# Editing a minibinder against a LuxR-type helix-turn-helix protein

The target is an HTH luxR-type domain-containing protein from Bacillota.

Target sequence: MDGGFDRKKKLLEELSARELDVLKLIARGFSNDQIARTLFISPHTVKNHVSNIYRKMGMDDRTQVAITALRLGLVPLEKINGDG

Starting binder: SYSEVIEKLRELIEALDDGNEEEFEKLAKAPKGLVRYVVNVVTNDAKDFLEALSDEEDEEEEDEEESERIFYKISKSRFQIFINVFEEEEEEEQ

Nothing here was measured: every structure and outcome is a computer prediction.

## Step 1: K32D + D48E

Binder K32 sits in a loop with no steady target contact, while D48, on helix 3, forms a salt bridge with target R62. Would swapping the starting sequence for this variant improve our hit?

Yes, an improvement is predicted, and this becomes the parent sequence. E48 keeps the bridge and also lies against target Y54, hydrogen-bonding to it, though binder N44 loses touch with R62. D32 makes no steady contact. Glutamate's extra reach is a plausible explanation, but the edits are not separated.

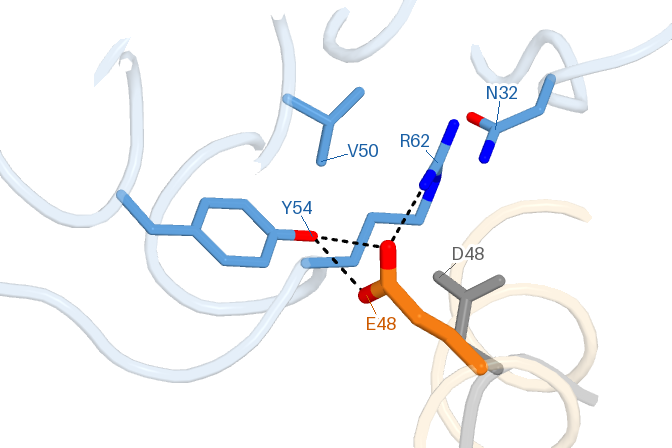
D48E beside target Y54 and R62, with the old side chain gray, the new one orange and target residues blue. Here and below, any dashes link polar atoms that lie close in one sampled model; the text goes by what most predictions agree on, which may be fewer bonds.

## Step 2: Y37F + V42F

On binder helix 3, Y37 hydrogen-bonds to the backbone of target A27 and nestles among A27, R28, G29, L70 and I80. V42 grazes target T63. What's the predicted effect on binding?

Negative, strongly so. The variant cannot be placed reliably on the target. Phenylalanine lacks tyrosine's hydroxyl, and a ring at 42 may crowd the interface; either could be responsible.

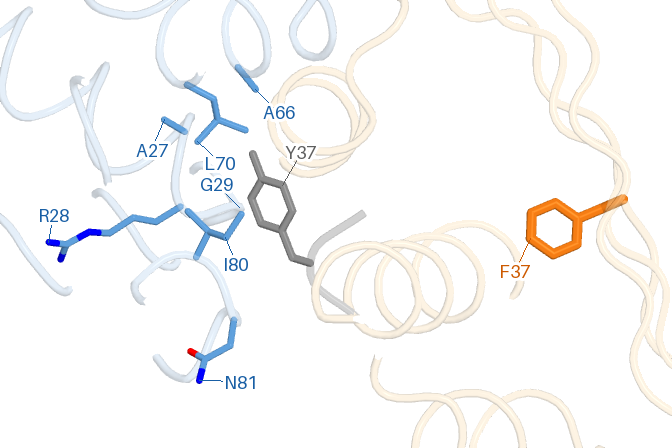
Y37F, overlaid on the parent's pose, near target A27, R28, L70 and I80.

## Step 3: V42I + E88Q

Binder V42 skims target T63, and E88, on helix 4, forms a salt bridge with target R71. How is the computed favourability of binding affected?

It goes down sharply. I42 still only skims T63, Q88 hardly reaches R71, and binder D45 loses its hydrogen bond to the target's R62 backbone. Removing the charge that pairs with R71 may hurt, as may extra bulk at 42.

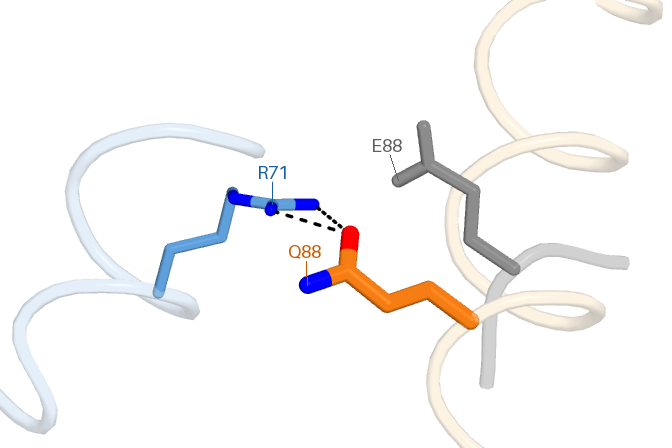
E88Q beside target R71.

## Step 4: D45E + R78Y

Binder D45 hydrogen-bonds to target T63 and the backbone of R62 and T63, despite the like charge of target D61 nearby. Binder R78, on helix 4, bridges to D61 and rests on T63. Might this variant be expected to bind more poorly?

Yes, much poorer binding is expected, and no trustworthy complex emerges. Tyrosine cannot balance D61's charge, and a longer acid at 45 may overshoot its backbone partners.

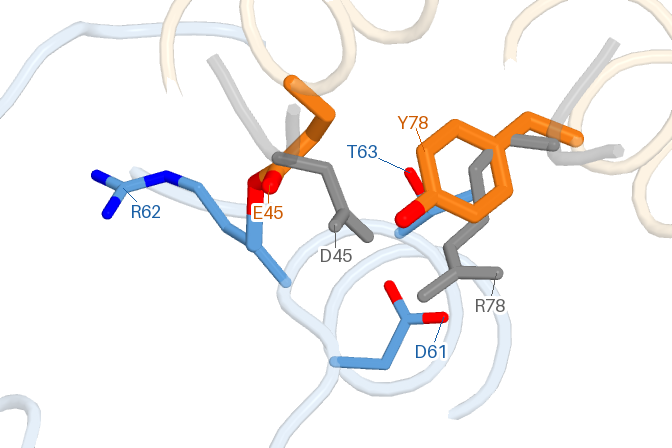
D45E and R78Y with target D61, R62 and T63.

## Step 5: Y37F + F82A

Binder Y37 bonds to the target's A27 backbone, and F82, on helix 4, covers target T63 and I67. Would this pair improve our hit?

No, a large setback is predicted. F37 lacks the hydrogen bond and trades target R28 and G29 for A66 and I67, while A82 only brushes I67. Binder V38 and F86 move onto I67 as N44 and D45 lose contacts. The interface seems to shift, perhaps to fill the space left by the ring at 82.

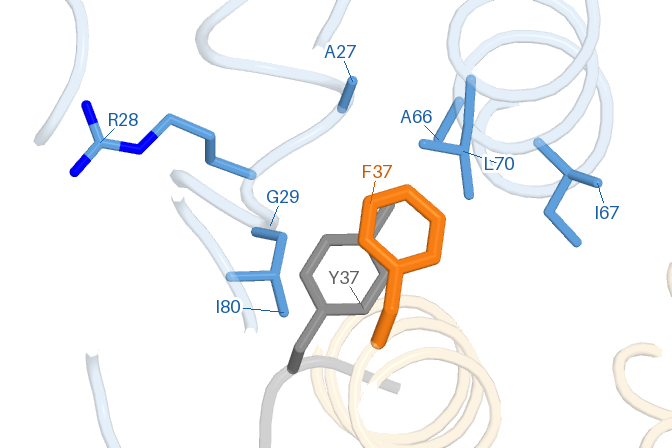
Y37F among target A27, A66, I67, L70 and I80.

## Step 6: N44F + R78F

Binder N44 hydrogen-bonds to the backbone of target G29 and touches S31, while R78 pairs with target D61. What should these edits do to binding?

Negative: the predicted loss is large and the binder's placement uncertain. Both edits put a nonpolar ring where a polar interaction stood, probably leaving the target's groups poorly satisfied.

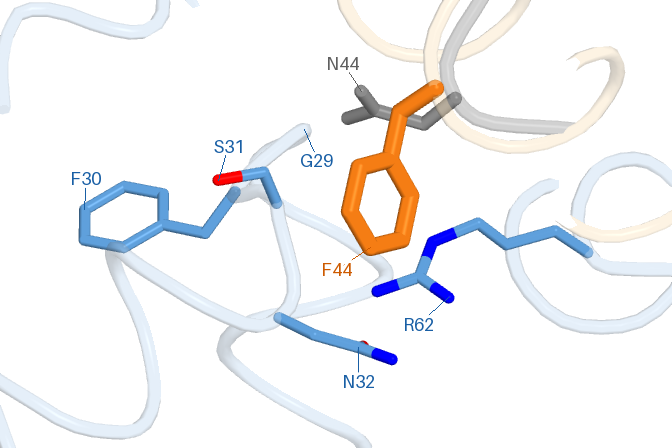
N44F, overlaid on the parent's pose, near target G29, S31 and R62.

## Step 7: E48P + V85I

Binder E48 engages target Y54 and R62, and V85, on helix 4, sits against target I67 and R71. What happens to the modelled favourability of binding?

It falls steeply, with no dependable binding arrangement. Proline removes the charge and tends to break helices, making it the likelier culprit, though V85I is not tested alone.

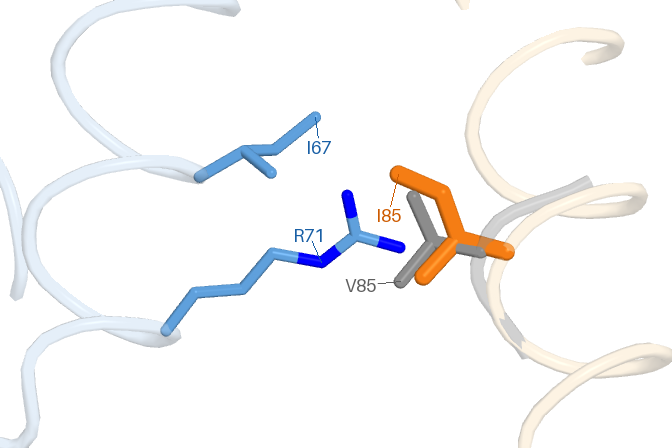
V85I, overlaid on the parent's pose, beside target I67 and R71.

## Step 8: D55E + F82W

Binder D55, on helix 3, forms a salt bridge with target K47, and F82 lies over target T63 and I67. Should we expect poorer binding?

No; it is predicted to bind better, and becomes the new parent sequence. E55 keeps the bridge, while W82 retains the old contacts and extends to target L70. The larger ring plausibly buries more of this mostly nonpolar patch, although E55 may contribute too.

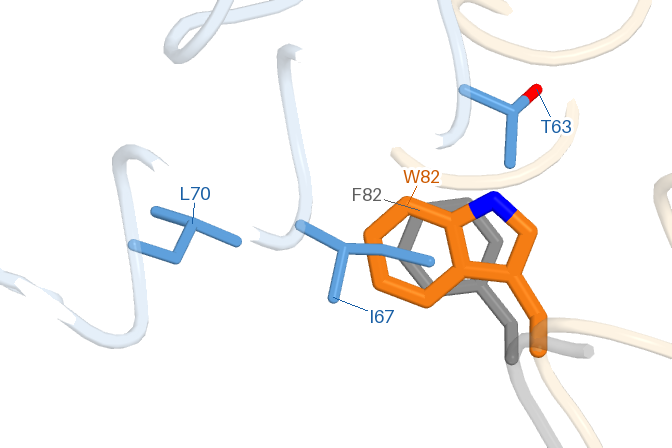
F82W against target T63, I67 and L70.

## Step 9: L34M + Y37I

Binder L34, on helix 3, grazes target I80, which Y37 also touches while bonding to target A27. Would this variant make a better hit than the parent sequence?

No, it is a major predicted setback, with no reliable fit. Isoleucine has neither ring nor hydroxyl, and its branch close to the backbone may suit this spot badly. M34's share is unknown.

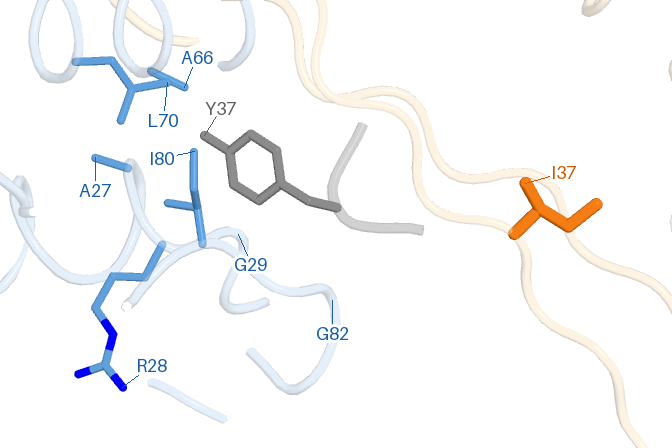
Y37I, overlaid on the parent's pose, near target A27, R28, L70 and I80.

## Step 10: E62Y + I81K

Binder E62 is a loop residue without steady target contact, and I81, on helix 4, lightly touches target T63 and I67. What's the forecast for binding?

Neutral, so the parent sequence stays. Y62 remains unengaged. K81 bridges to target D61, and both it and binder V41 contact T63, but binder E89 loses its bridge to target R71. The gains and the loss may cancel.

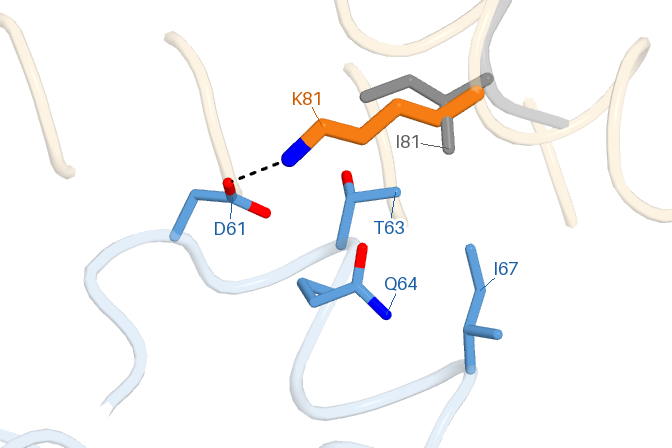
I81K near target D61, T63 and I67.

## Step 11: V5I + Y37I

Binder V5, on helix 1, has no steady target contact, whereas Y37 spans the target from A27 to I80. How does the computed favourability of binding respond?

It drops a long way, and the complex is poorly defined. Since V5I is a mild change away from the interface, suspicion falls mainly on isoleucine at 37.

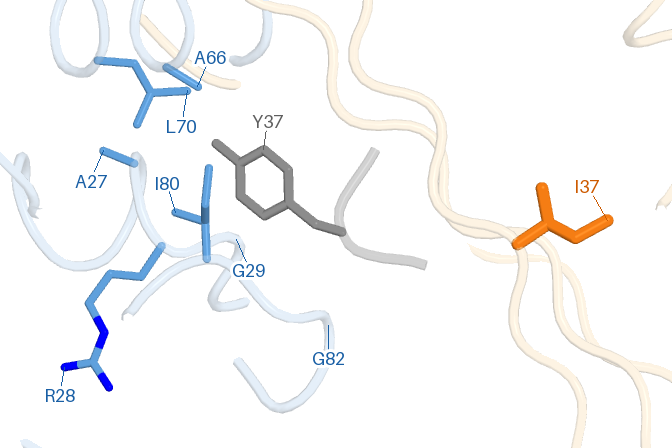
Y37I, overlaid on the parent's pose, with target A27, G29, L70 and I80.

## Step 12: Y37L + D45G

Binder Y37 bonds to the backbone of target A27, and D45 to that of target R62 and T63. Might this variant be expected to bind more poorly?

No; predicted binding is similar, and the parent sequence is kept. L37 touches only target R28 and I80, and G45 just grazes R62. However, binder N40 now meets target G29, and V41 meets R62 and T63. Glycine may let the helix settle closer while removing repulsion from target D61. The lost hydrogen bonds are evidently dispensable in this combination.

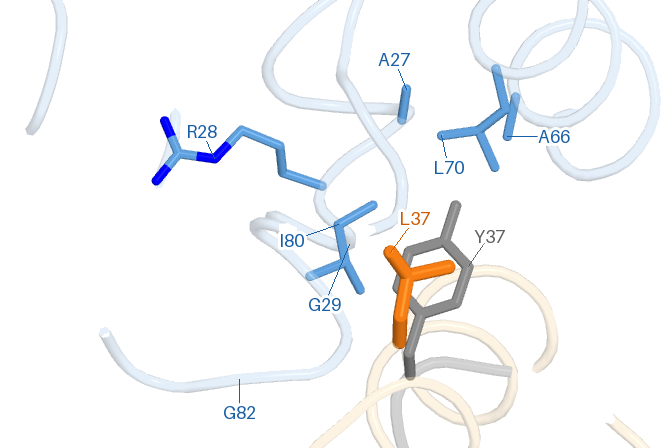
Y37L near target A27, R28, L70 and I80.

## Step 13: E48H + W82L

Binder E48 holds target Y54 and R62, while W82 covers target T63, I67 and L70. Would trading the parent sequence for this variant improve our hit?

No, the prediction is far worse, and the binder has no convincing position. Histidine offers R62 no negative charge, and leucine probably covers less surface than an aromatic ring.

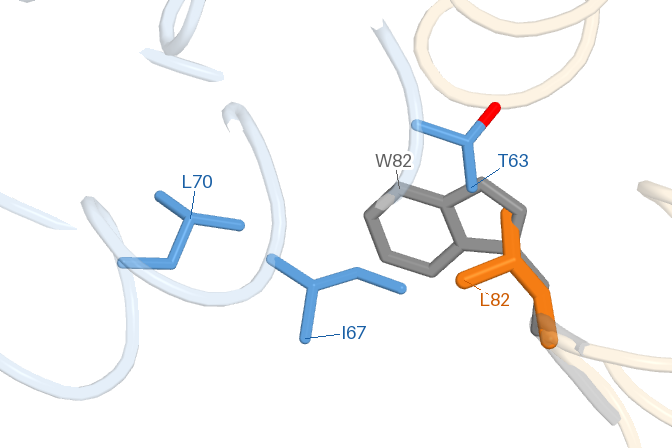
W82L, overlaid on the parent's pose, by target T63, I67 and L70.

## Step 14: N40F + R78Q

Binder N40, on helix 3, hydrogen-bonds to the backbone of target G82, and R78 bridges to target D61. What's the modelled effect on binding?

Negative, by a wide margin, with the docking left in doubt. Glutamine is polar but uncharged, so this third replacement of R78 hints that charge matters. Each came with another edit, though, and here F40 also forfeits a hydrogen bond.

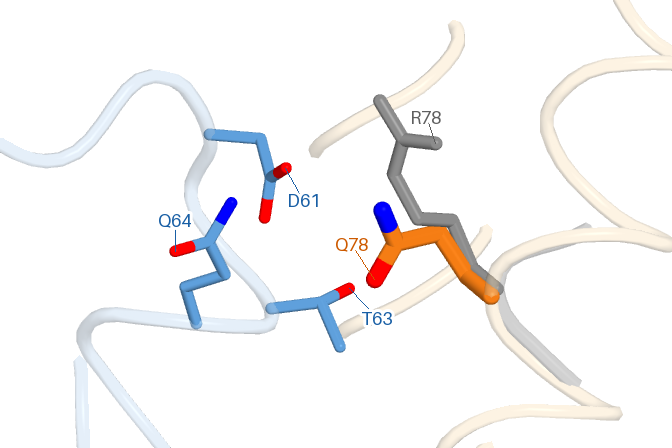
R78Q, overlaid on the parent's pose, near target D61, T63 and Q64.

## Step 15: E25K + E62Y

Neither binder E25, on helix 2, nor E62 touches the target steadily. How is the predicted favourability of binding affected?

It is essentially unaffected, and the parent sequence stands. The new residues also stay clear of the target, which probably explains the tolerance. Binder E89 again loses its bridge to target R71, suggesting that this pairing is optional.

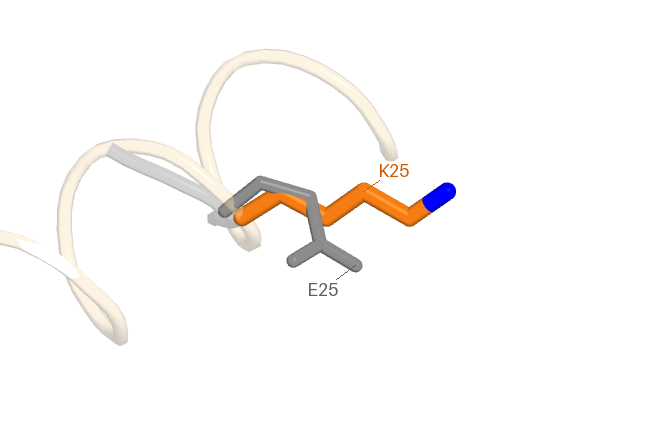
E25K, with no target residue close enough to draw.

## Step 16: E48N + E88I

Binder E48 pairs with target R62 and bonds to Y54, while E88 pairs with target R71. Is weaker binding to be expected?

Yes, much weaker binding is predicted, without a credible complex. Each edit takes an acid away from a target arginine, a likely cost that cannot be divided between them.

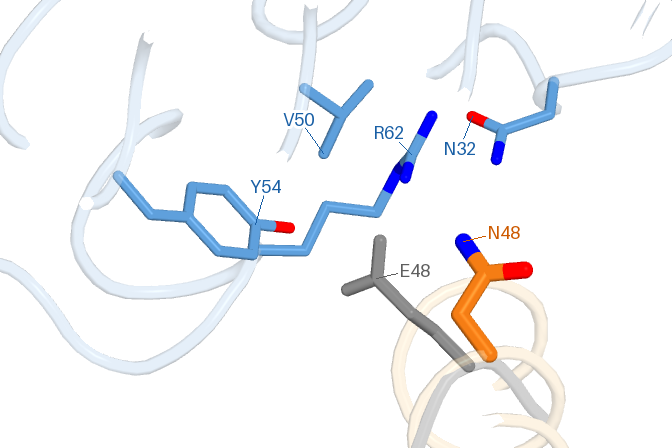
E48N, overlaid on the parent's pose, near target Y54 and R62.

## Step 17: Y37I + E92A

Binder Y37 lies among target A27, R28, G29, L70 and I80, while E92, late in helix 4, makes no steady contact. Would this swap improve our hit?

No, another large predicted setback, with unreliable placement. Y37I has now fared badly with three different partner edits, which points toward the isoleucine itself.

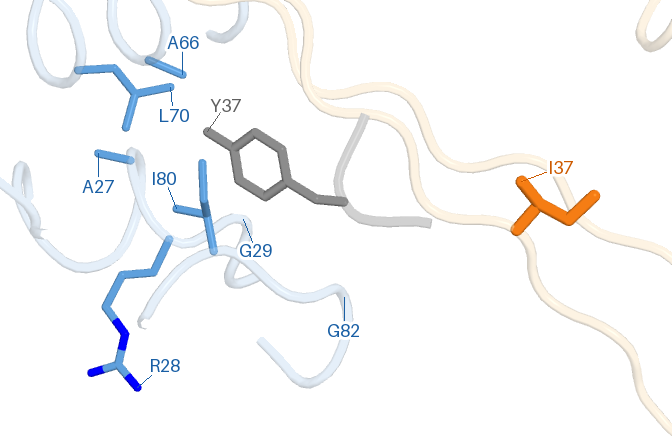
Y37I, overlaid on the parent's pose, beside target A27, R28, L70 and I80.

## Step 18: E55D + W82E

Binder E55 bridges to target K47, and W82 rests on target T63, I67 and L70. What's the expected effect on binding?

Negative, heavily so, and no clear complex forms. Aspartate at 55 made the same bridge earlier, so the likelier problem is putting a charge against the hydrophobic I67 and L70.

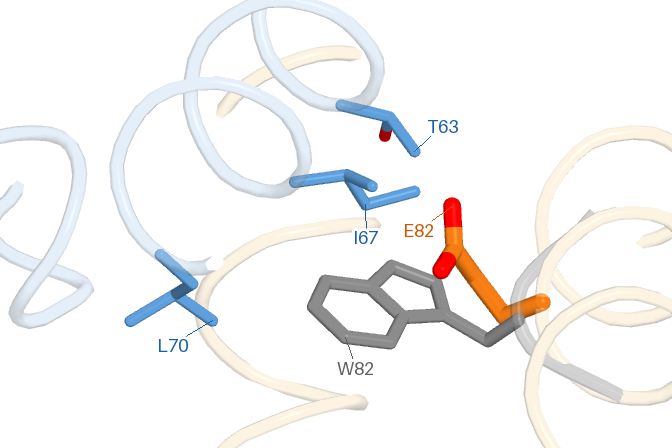
W82E, overlaid on the parent's pose, against target T63, I67 and L70.

## Step 19: V42L + I81L

Binder V42 now has no steady target contact, and I81 brushes target T63 and I67. What becomes of the computed favourability of binding?

It goes down markedly. Both leucines touch the target only lightly. Binder Y2 and V41 gain contacts, but Y37 leaves target L70, E55 loses its bridge to K47, and R78 fits less closely against D61. Extra bulk at 42 may nudge the helices, though the contacts give no clear cause.

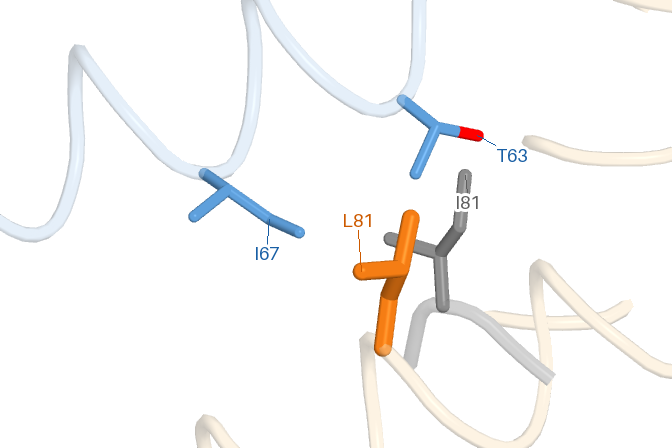
I81L beside target T63 and I67.

## What this target wants from a binder

The best design comes from step 8. It carries K32D + D48E + D55E + F82W and is predicted to bind far better than the start, with a confidently modelled interface.

Final binder: SYSEVIEKLRELIEALDDGNEEEFEKLAKAPDGLVRYVVNVVTNDAKEFLEALSEEEDEEEEDEEESERIFYKISKSRFQIWINVFEEEEEEEQ

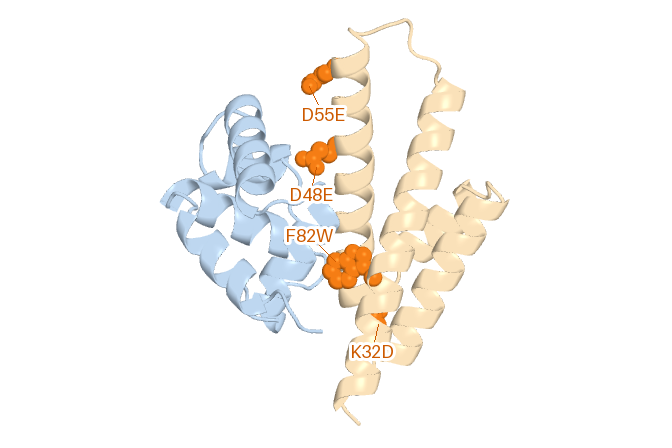
The final complex, with the target pale blue, the binder pale orange and side chains that differ from the start as orange spheres.

Binder helices 3 and 4 carry the interface. The predictions favor two aromatic anchors: tyrosine at 37, reaching the target's A27 backbone, and tryptophan at 82, over target T63, I67 and L70, with V85 alongside. Around them they favor complementary charges: glutamates at 48, 55 and 88 for target R62, K47 and R71, and arginine at 78 for target D61. Small polar residues at binder 40, 44 and 45 bond to the target's backbone, although glycine at 45 is tolerated together with leucine at 37.

The predictions disfavor isoleucine or phenylalanine at binder 37, smaller or charged residues at 82, anything tried that is bulkier than valine at 42, and loss of charge at 48, 78 or 88. Because every edit came in a pair, these preferences are inferences about individual positions.